# Designing an antibody against Pcc1

The target is the transcription factor Pcc1 from Methanomicrobiales: MSSETSDVHEAVFRFMPDEPRLIYAAVLPELEDIGRSSASLSLDEDGCLTLSITGEDVPALRAALNTYLRLVMIAEEMQEVILP

The starting antibody Fv, numbered sequentially along each of its heavy (HC) and light (LC) chains: VH: QVQLVQSGGEVKKPGASVKVSCKASGYGFDILPLSWVRQAPGQGLEWMGWIVLLIERANYEQKFQGRVTMTTDTSTGTAYMELRSLTSDDTAVYYCARGLEDKGSPVIARGLDVWGQGTTVTVSS VL: DIQLTQSPDSLAVSLGERATINCKSSQSLFFSVEKKNALAWYQQKPGQPPKLLIYWASTRESGVPDRFSGSGSGTDFTLTISSLQAEDVAVYYCQQALRYPITFGGGTKVDIK

In silico complex, binder last:
């Protein structure tokens, strides 16, 4: 793949949390297309979550990353409180 | 298969409240947003909001904010939509609906492929 | 809010002929992370809930006959029934799923001429 895809403003994160269904349920509804960025979240049968984020430009992508990764962190904290 | 079964029709007087139930069965019902959509007689479709059953997190359309409450009973797989301070303008068929989980696709962006049978609410003096 | 305007409000088409329904969005429905347009089409017959026909603007839902096709991008979308059959008499709605609140078009009633 070309290393010159500098005009591509996207990031993809894959992770395997202990309670993927809870994380998915908590984060998915918070992923609305807001202005200059968008995000999606998928959960596969192996329990792997994929968070995909795009931004209109690099600042928009950075802001979206900070927002959505914080949502995942908060959902993980909820997981620890809800599940004994 | 995923199914949504709603409570029966109701007749209400203005000023009353109505609480419609939607029992989800089948795979994955609790982690995907469940939307409530209504349709007045001879009119189009109007989205009211959604709830995620597993975490009891709801989002309401601004028109209904303050009059609607969406809740869940996770033990029975049942979602509830309560609409308060009814007027004749609230006469409609109320549907619960959701998209099925599919590989890698956001549920909201894929549309609503599972619908309940509808609950007719009639508000009259 | 994203407004959807359908045209025509109603149409009558002879059996076996093509029916064309348009949906125009007040904003682009391009969903950049998926590189697809977040528009769906529904069919609703009297006394029944809506039935999903098309999502992502052009992807046919499982079990939907090949005569139904969706096209368009950005703000302009079309539902085409290539050969109208008697069971296709219904009201058709477009729906955007890009942003809350989720909104629907006003509907297009399709009848047999």
């Amino acid at each position: 793949m070309s290393s010159e895809t500098s005009d591509v403003h996207e990031a993809v994160f894959r992770f395997m949390p202990d309670e993927p269904r809870l994380i998915y349920a908590a984060v998915l509804p918070e992923l609305e297309d807001i202005g200059r960025s968008s995000a999606s979240l998928s959960l596969d049968e192996d329990g792997c979550l994929t968070l995909s984020i795009t931004g209109e430009d690099v600042p928009a992508l950075r802001a979206a990353l900070n927002t959505y990764l914080r949502l995942v962190m908060i959902a993980e904290e909820m997981q620890e409180v809800i599940l004994p | 298969q995923v199914q949504l079964v709603q409570s029966g029709g109701e007749v209400k007087k203005p000023g009353a409240s109505v609480k419609v139930s939607c029992k989800a069965s089948g795979y994955g019902f609790d982690i995907l947003p469940l939307s409530w959509v209504r349709q007045a007689p001879g009119q189009g479709l109007e989205w009211m909001g959604w709830i995620v059953l597993l975490i009891e997190r709801a989002n309401y359309e601004q028109k209904f904010q303050g009059r609607v409450t969406m809740t869940t009973d996770t033990s029975t797989g049942t979602a509830y939509m309560e609409l308060r301070s009814l007027t004749s303008d609230d006469t409609a068929v109320y549907y619960c609906a959701r998209g099925l989980e599919d590989k890698g696709s956001p549920v909201i962006a894929r549309g609503l492929d599972v619908w309940g049978q509808g609950t007719t609410v009639t508000v009259s003096s | 809010d994203i407004q959807l305007t359908q045209s025509p409000d109603s149409l009558a088409v002879s059996l076996g002929e093509r029916a064309t329904i348009n949906c125009k969005s007040s904003q682009s429905l391009f969903f950049s992370v998926e590189k697809k347009n977040a528009l769906a089409w529904y069919q609703q017959k009297p006394g029944q809930p809506p039935k999903l026909l098309i999502y992502w603007a052009s992807t046919r839902e499982s079990g939907v006959p090949d005569r139904f096709s969706g096209s368009g991008s950005g703000t302009d979308f079309t539902l085409t029934i290539s050969s109208l059959q008697a069971e296709d008499v219904a009201v058709y709605y477009c729906q955007q799923a890009l942003r809350y609140p989720i909104t629907f078009g006003g509907g297009t009633k399709v009848d047999i001429k």

All structures and outcomes here come from computation, with nothing measured in an assay.

## The loops facing the target's helix and strands

Is complex formation favoured or disfavoured by HC I31->L with LC F31->Y?

Prediction: Strongly disfavoured. In the parent sequence, HC I31 in CDR-H1 rests on the target's helical R21, Y24 and A25, while LC F31 in CDR-L1 lies against its strand residue S38. The variant has no reliable docked model. Leucine's different branching or tyrosine's added hydroxyl could be responsible.

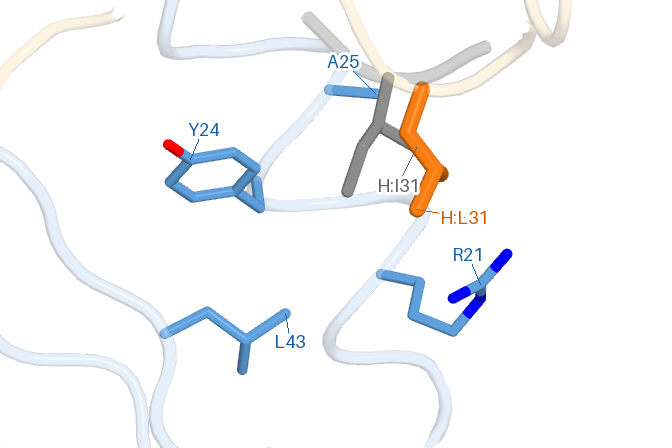
HC I31->L near target R21, Y24 and A25, with the old side chain gray, the new one orange and the target's residues blue. Only one of the repeated predictions is pictured each time, with dashes for its possible hydrogen bonds; the text follows the consensus of the predictions, so the two can differ.

What do LC E34->D and LC R99->K together do to binding?

Prediction: They impair it. LC E34 only grazes target S40, while LC R99 in CDR-L3 hydrogen bonds to the backbone of target D33. Both edits preserve charge, yet the pose becomes uncertain, so reach or hydrogen-bond geometry may matter. The parent sequence stays.

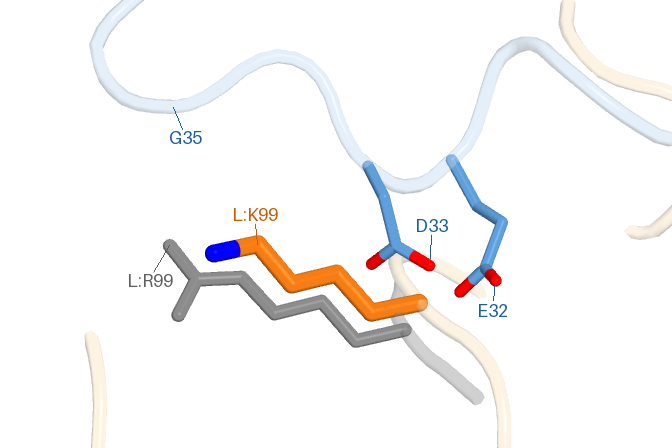
LC R99->K near target E32, D33 and G35.

Does the HC I55->Q variant gain or lose affinity?

Prediction: It loses a great deal. HC I55 in CDR-H2 covers target A25 and A26, and this edit alone leaves no dependable pose. The alanines offer a small nonpolar surface, which probably suits isoleucine better than a polar amide needing hydrogen-bond partners.

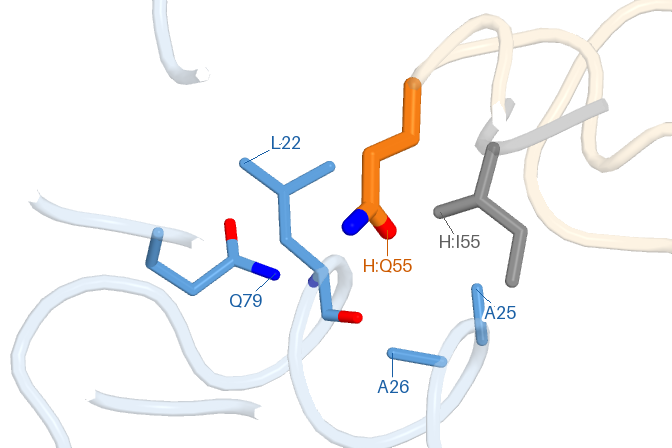
HC I55->Q near target L22, A25 and A26.

Should HC L54->F with LC F31->M bind worse than the parent sequence?

Prediction: Yes, much worse. HC L54 normally meets target L22, and LC F31 meets target S38. Both positions remain hydrophobic, but the complex cannot be modelled with confidence. Shape may be the problem at either site.

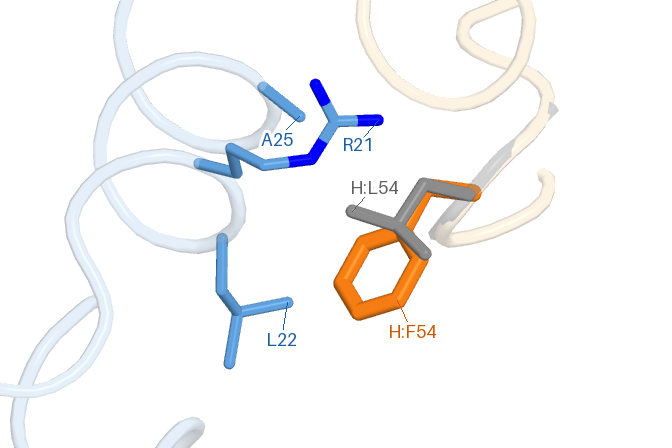
HC L54->F near target R21, L22 and A25, with the variant laid onto the earlier design's pose.

Is there reason to worry about HC L54->G with LC Y100->P?

Prediction: Yes, binding worsens sharply. Glycine removes the side chain that touches target L22, and proline replaces the CDR-L3 ring lying against target E32 while constraining the backbone. Either could explain why no convincing pose emerges.

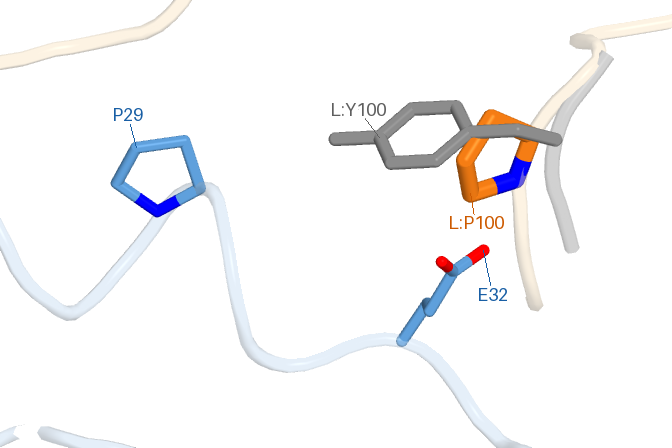
LC Y100->P near target P29 and E32, with the variant laid onto the earlier design's pose.

If built, would HC I31->S with LC Y100->I beat the parent sequence?

Prediction: Probably not; it falls far short. Serine offers little nonpolar surface to target R21, Y24 and A25, and isoleucine lacks tyrosine's flat face for target E32. The docking is unreliable, and the two effects cannot be separated.

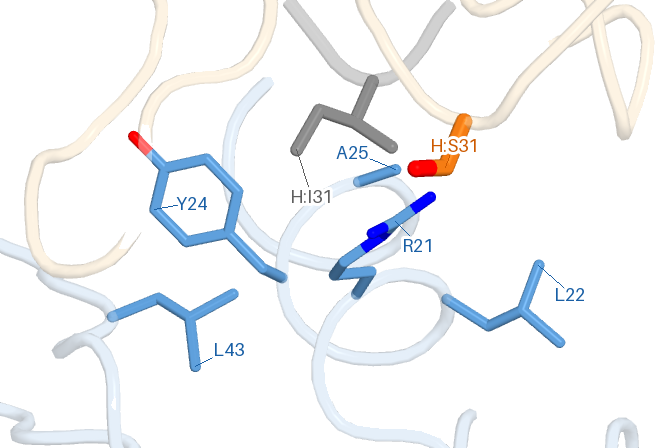
HC I31->S near target R21, L22, Y24 and A25.

Does HC I31->L with LC S32->G favour or disfavour the complex?

Prediction: It disfavours it, and the starting design remains the parent sequence. Glycine removes the hydroxyl from LC S32, which hydrogen bonds to target S38 and T54, and no trustworthy pose results. Every design replacing HC I31 has lost ground, hinting that isoleucine fits the helix well, but each also carries another edit.

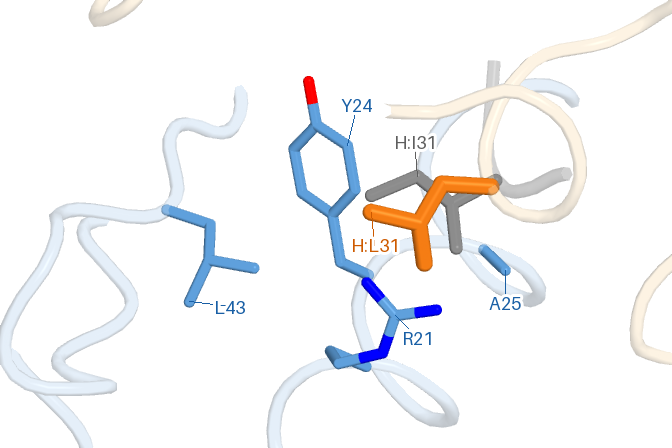
HC I31->L near target R21, Y24, A25 and L43.

## CDR-L1 and the surroundings of target P29

What does LC F31->H do to binding?

Prediction: It enhances it, and this becomes the parent sequence. Where phenylalanine simply leaned on target S38, histidine hydrogen bonds to the backbone of target A39. A compact ring with polar nitrogens seems well suited to this exposed strand backbone. Elsewhere, LC Y100 gains a hydrogen bond to the backbone of target P29, while LC V33 loses its backbone bond to target S38 and LC K35 its salt bridge with target E10.

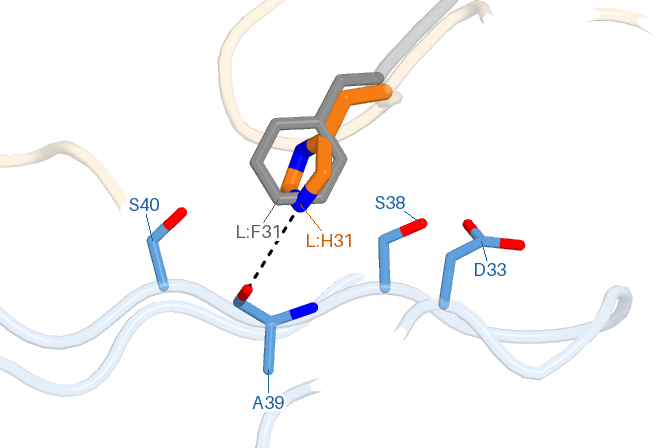
LC F31->H near target S38, A39 and S40.

Is affinity gained or lost with HC V52->S and LC Y100->E?

Prediction: Much is lost. HC V52 sits against target P29, while LC Y100 hydrogen bonds to that proline's backbone and both packs and bonds with target E32. The variant finds no credible pose. Serine may weaken the nonpolar contact, and glutamate could repel target E32.

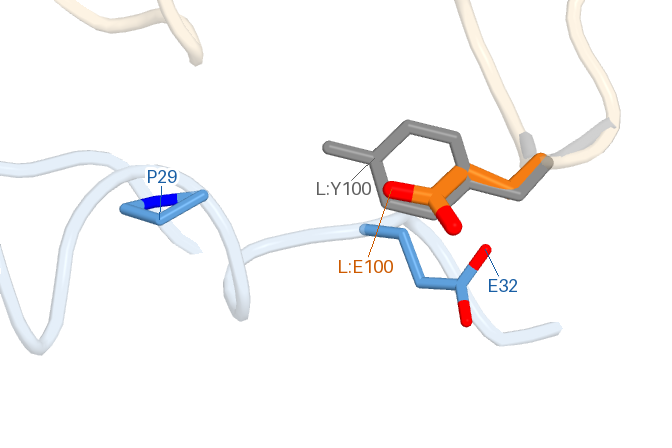
LC Y100->E near target P29 and E32, with the variant laid onto the earlier design's pose.

Would HC W50->L with HC E101->D bind worse than the parent sequence?

Prediction: Yes, far worse. HC W50 in CDR-H2 presses on target P29, whereas HC E101 in CDR-H3 only brushes target Y24 and L43. Proline packs well against aromatic rings, making the lost tryptophan a plausible cause, though the paired edits and uncertain pose leave that open.

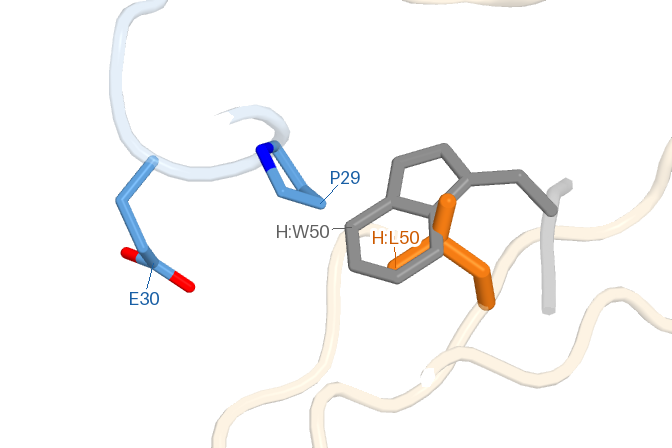
HC W50->L near target P29 and E30.

## CDR-H3 and the target's strands

Should we worry that HC A109->P might wreck binding?

Prediction: Yes, binding deteriorates greatly. HC A109 makes no lasting contact with the target, so contacts do not explain the loss of a reliable pose. Proline may alter the shape of CDR-H3 unfavourably in this parent sequence.

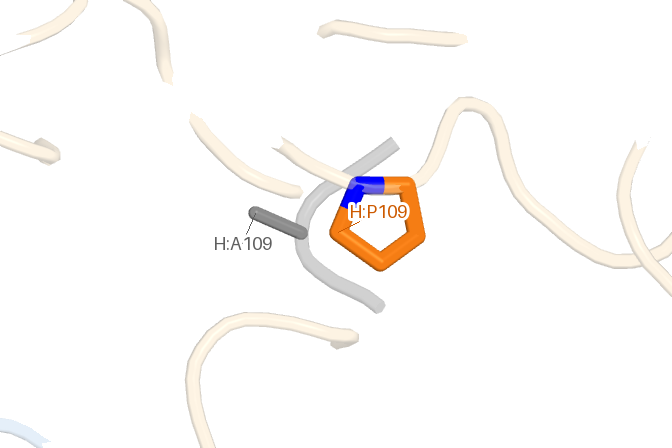
HC A109->P, with no target residue close enough to be drawn.

Would an HC K103->D variant outdo the parent sequence?

Prediction: Probably not; it falls short, and LC F31->H remains the only edit carried forward. HC K103 makes only glancing contact with target S42, and the variant's placement is uncertain. Reversing the charge near target D44 may introduce repulsion.

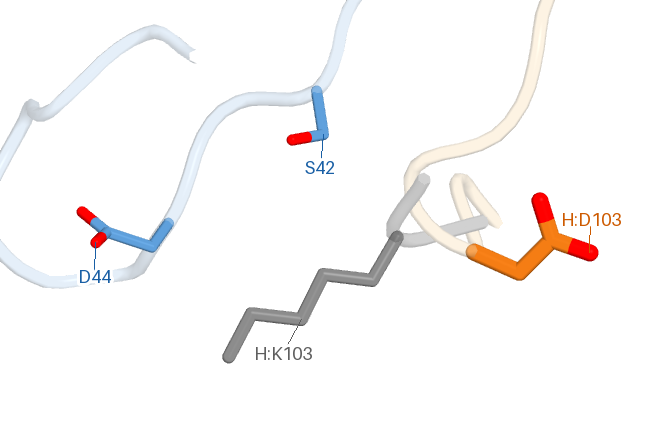
HC K103->D near target S42 and D44, with the variant laid onto the earlier design's pose.

Is the complex favoured or disfavoured by LC S32->L with LC E34->H?

Prediction: Strongly favoured, and both edits join the parent sequence. LC S32 hydrogen bonded to target S38 and T54; leucine instead spreads across target S37, S38, T54, G55 and E56, bonding to S38 through the backbone. LC H34 keeps the hydrogen bond that glutamate makes to target S40 in the previous model and adds packing there.

LC H31 also settles against target S38 and HC E101 bonds to target Y24, while LC R99 loses its bond to the backbone of target D33. Fuller coverage of the strands probably explains the gain, though neither edit can be credited alone.

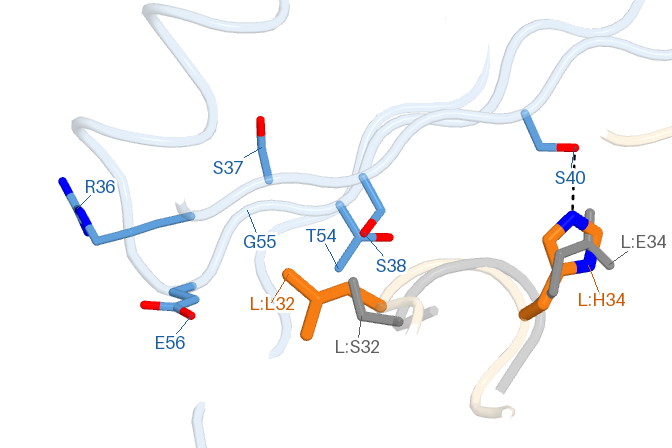
LC S32->L and LC E34->H near target S37, S38, S40, T54, G55 and E56.

## CDR-H3 and the target's helix

How do HC A109->P and HC D113->G together affect binding?

Prediction: They enhance it, and both are carried forward. Neither position holds a steady target contact before or after. Instead, HC G104 gains a backbone hydrogen bond to target Y24, HC P106 meets target L28, and HC L54 reaches target R21. HC E101 lets go of target Y24, and LC R99 stops packing against target D33.

The effect looks indirect, perhaps a reshaping of CDR-H3. The same proline was damaging earlier, so the flexible glycine, the intervening LC edits or both may allow the loop to accommodate it.

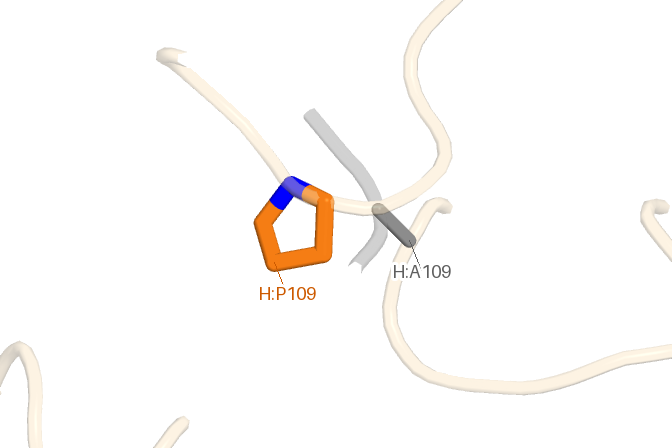
HC A109->P, shown without target residues because none is close enough.

Does HC L32->I with HC P106->V gain or lose affinity?

Prediction: Neither; affinity is about the same, and the parent sequence stays. HC L32 rests on target Y24 and HC P106 on target L28, whereas isoleucine only skims Y24 and valine skims both. HC G104 also loses its bond to target Y24. These looser contacts do not explain the even result.

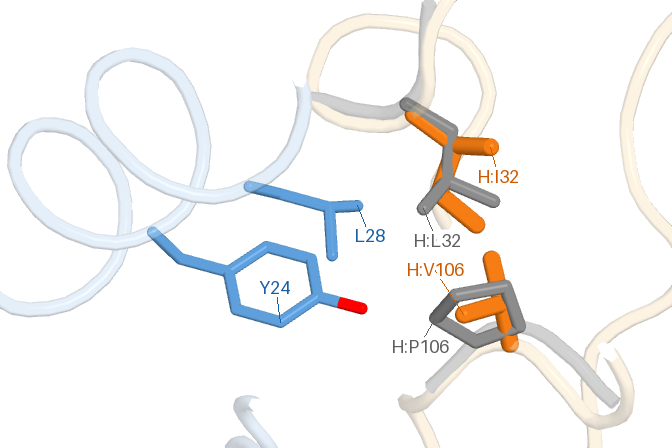
HC P106->V and HC L32->I near target Y24 and L28.

## The whole interface

The best design carries LC F31->H, LC S32->L, LC E34->H, HC A109->P and HC D113->G. It has a confidently modelled interface and is predicted to bind far better than the start.

Its sequence is: VH: QVQLVQSGGEVKKPGASVKVSCKASGYGFDILPLSWVRQAPGQGLEWMGWIVLLIERANYEQKFQGRVTMTTDTSTGTAYMELRSLTSDDTAVYYCARGLEDKGSPVIPRGLGVWGQGTTVTVSS VL: DIQLTQSPDSLAVSLGERATINCKSSQSLFHLVHKKNALAWYQQKPGQPPKLLIYWASTRESGVPDRFSGSGSGTDFTLTISSLQAEDVAVYYCQQALRYPITFGGGTKVDIK

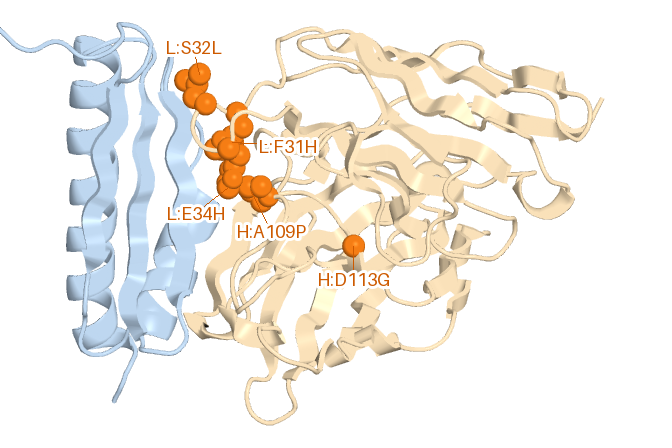
The final complex, with the target pale blue, the binder pale orange and side chains that differ from the start as orange spheres.

Along the target's helix from R21 to P29, the predictions favour nonpolar side chains: HC I31, V52, L54 and I55, with HC W50 against the proline. The evidence is clearest for HC I55, the only one edited alone. Charged partners flank this patch, HC D30 pairing with target R21 and HC R57 with target E30, while LC R99 pairs with target D33.

On the strands around target S38, S40 and T54, the predictions favour packing combined with hydrogen bonding: histidines at LC 31 and 34, with leucine and valine between them. In CDR-H3, they favour HC P109 only in the setting of HC G113 and the edited CDR-L1.

The models argue against a polar amide at HC 55 and an acid at HC 103. Replacing HC I31, W50, V52, L54 or LC Y100 also looks risky, though that evidence comes from paired edits. Even swaps that preserve charge or hydrophobicity can be predicted to weaken binding to Pcc1.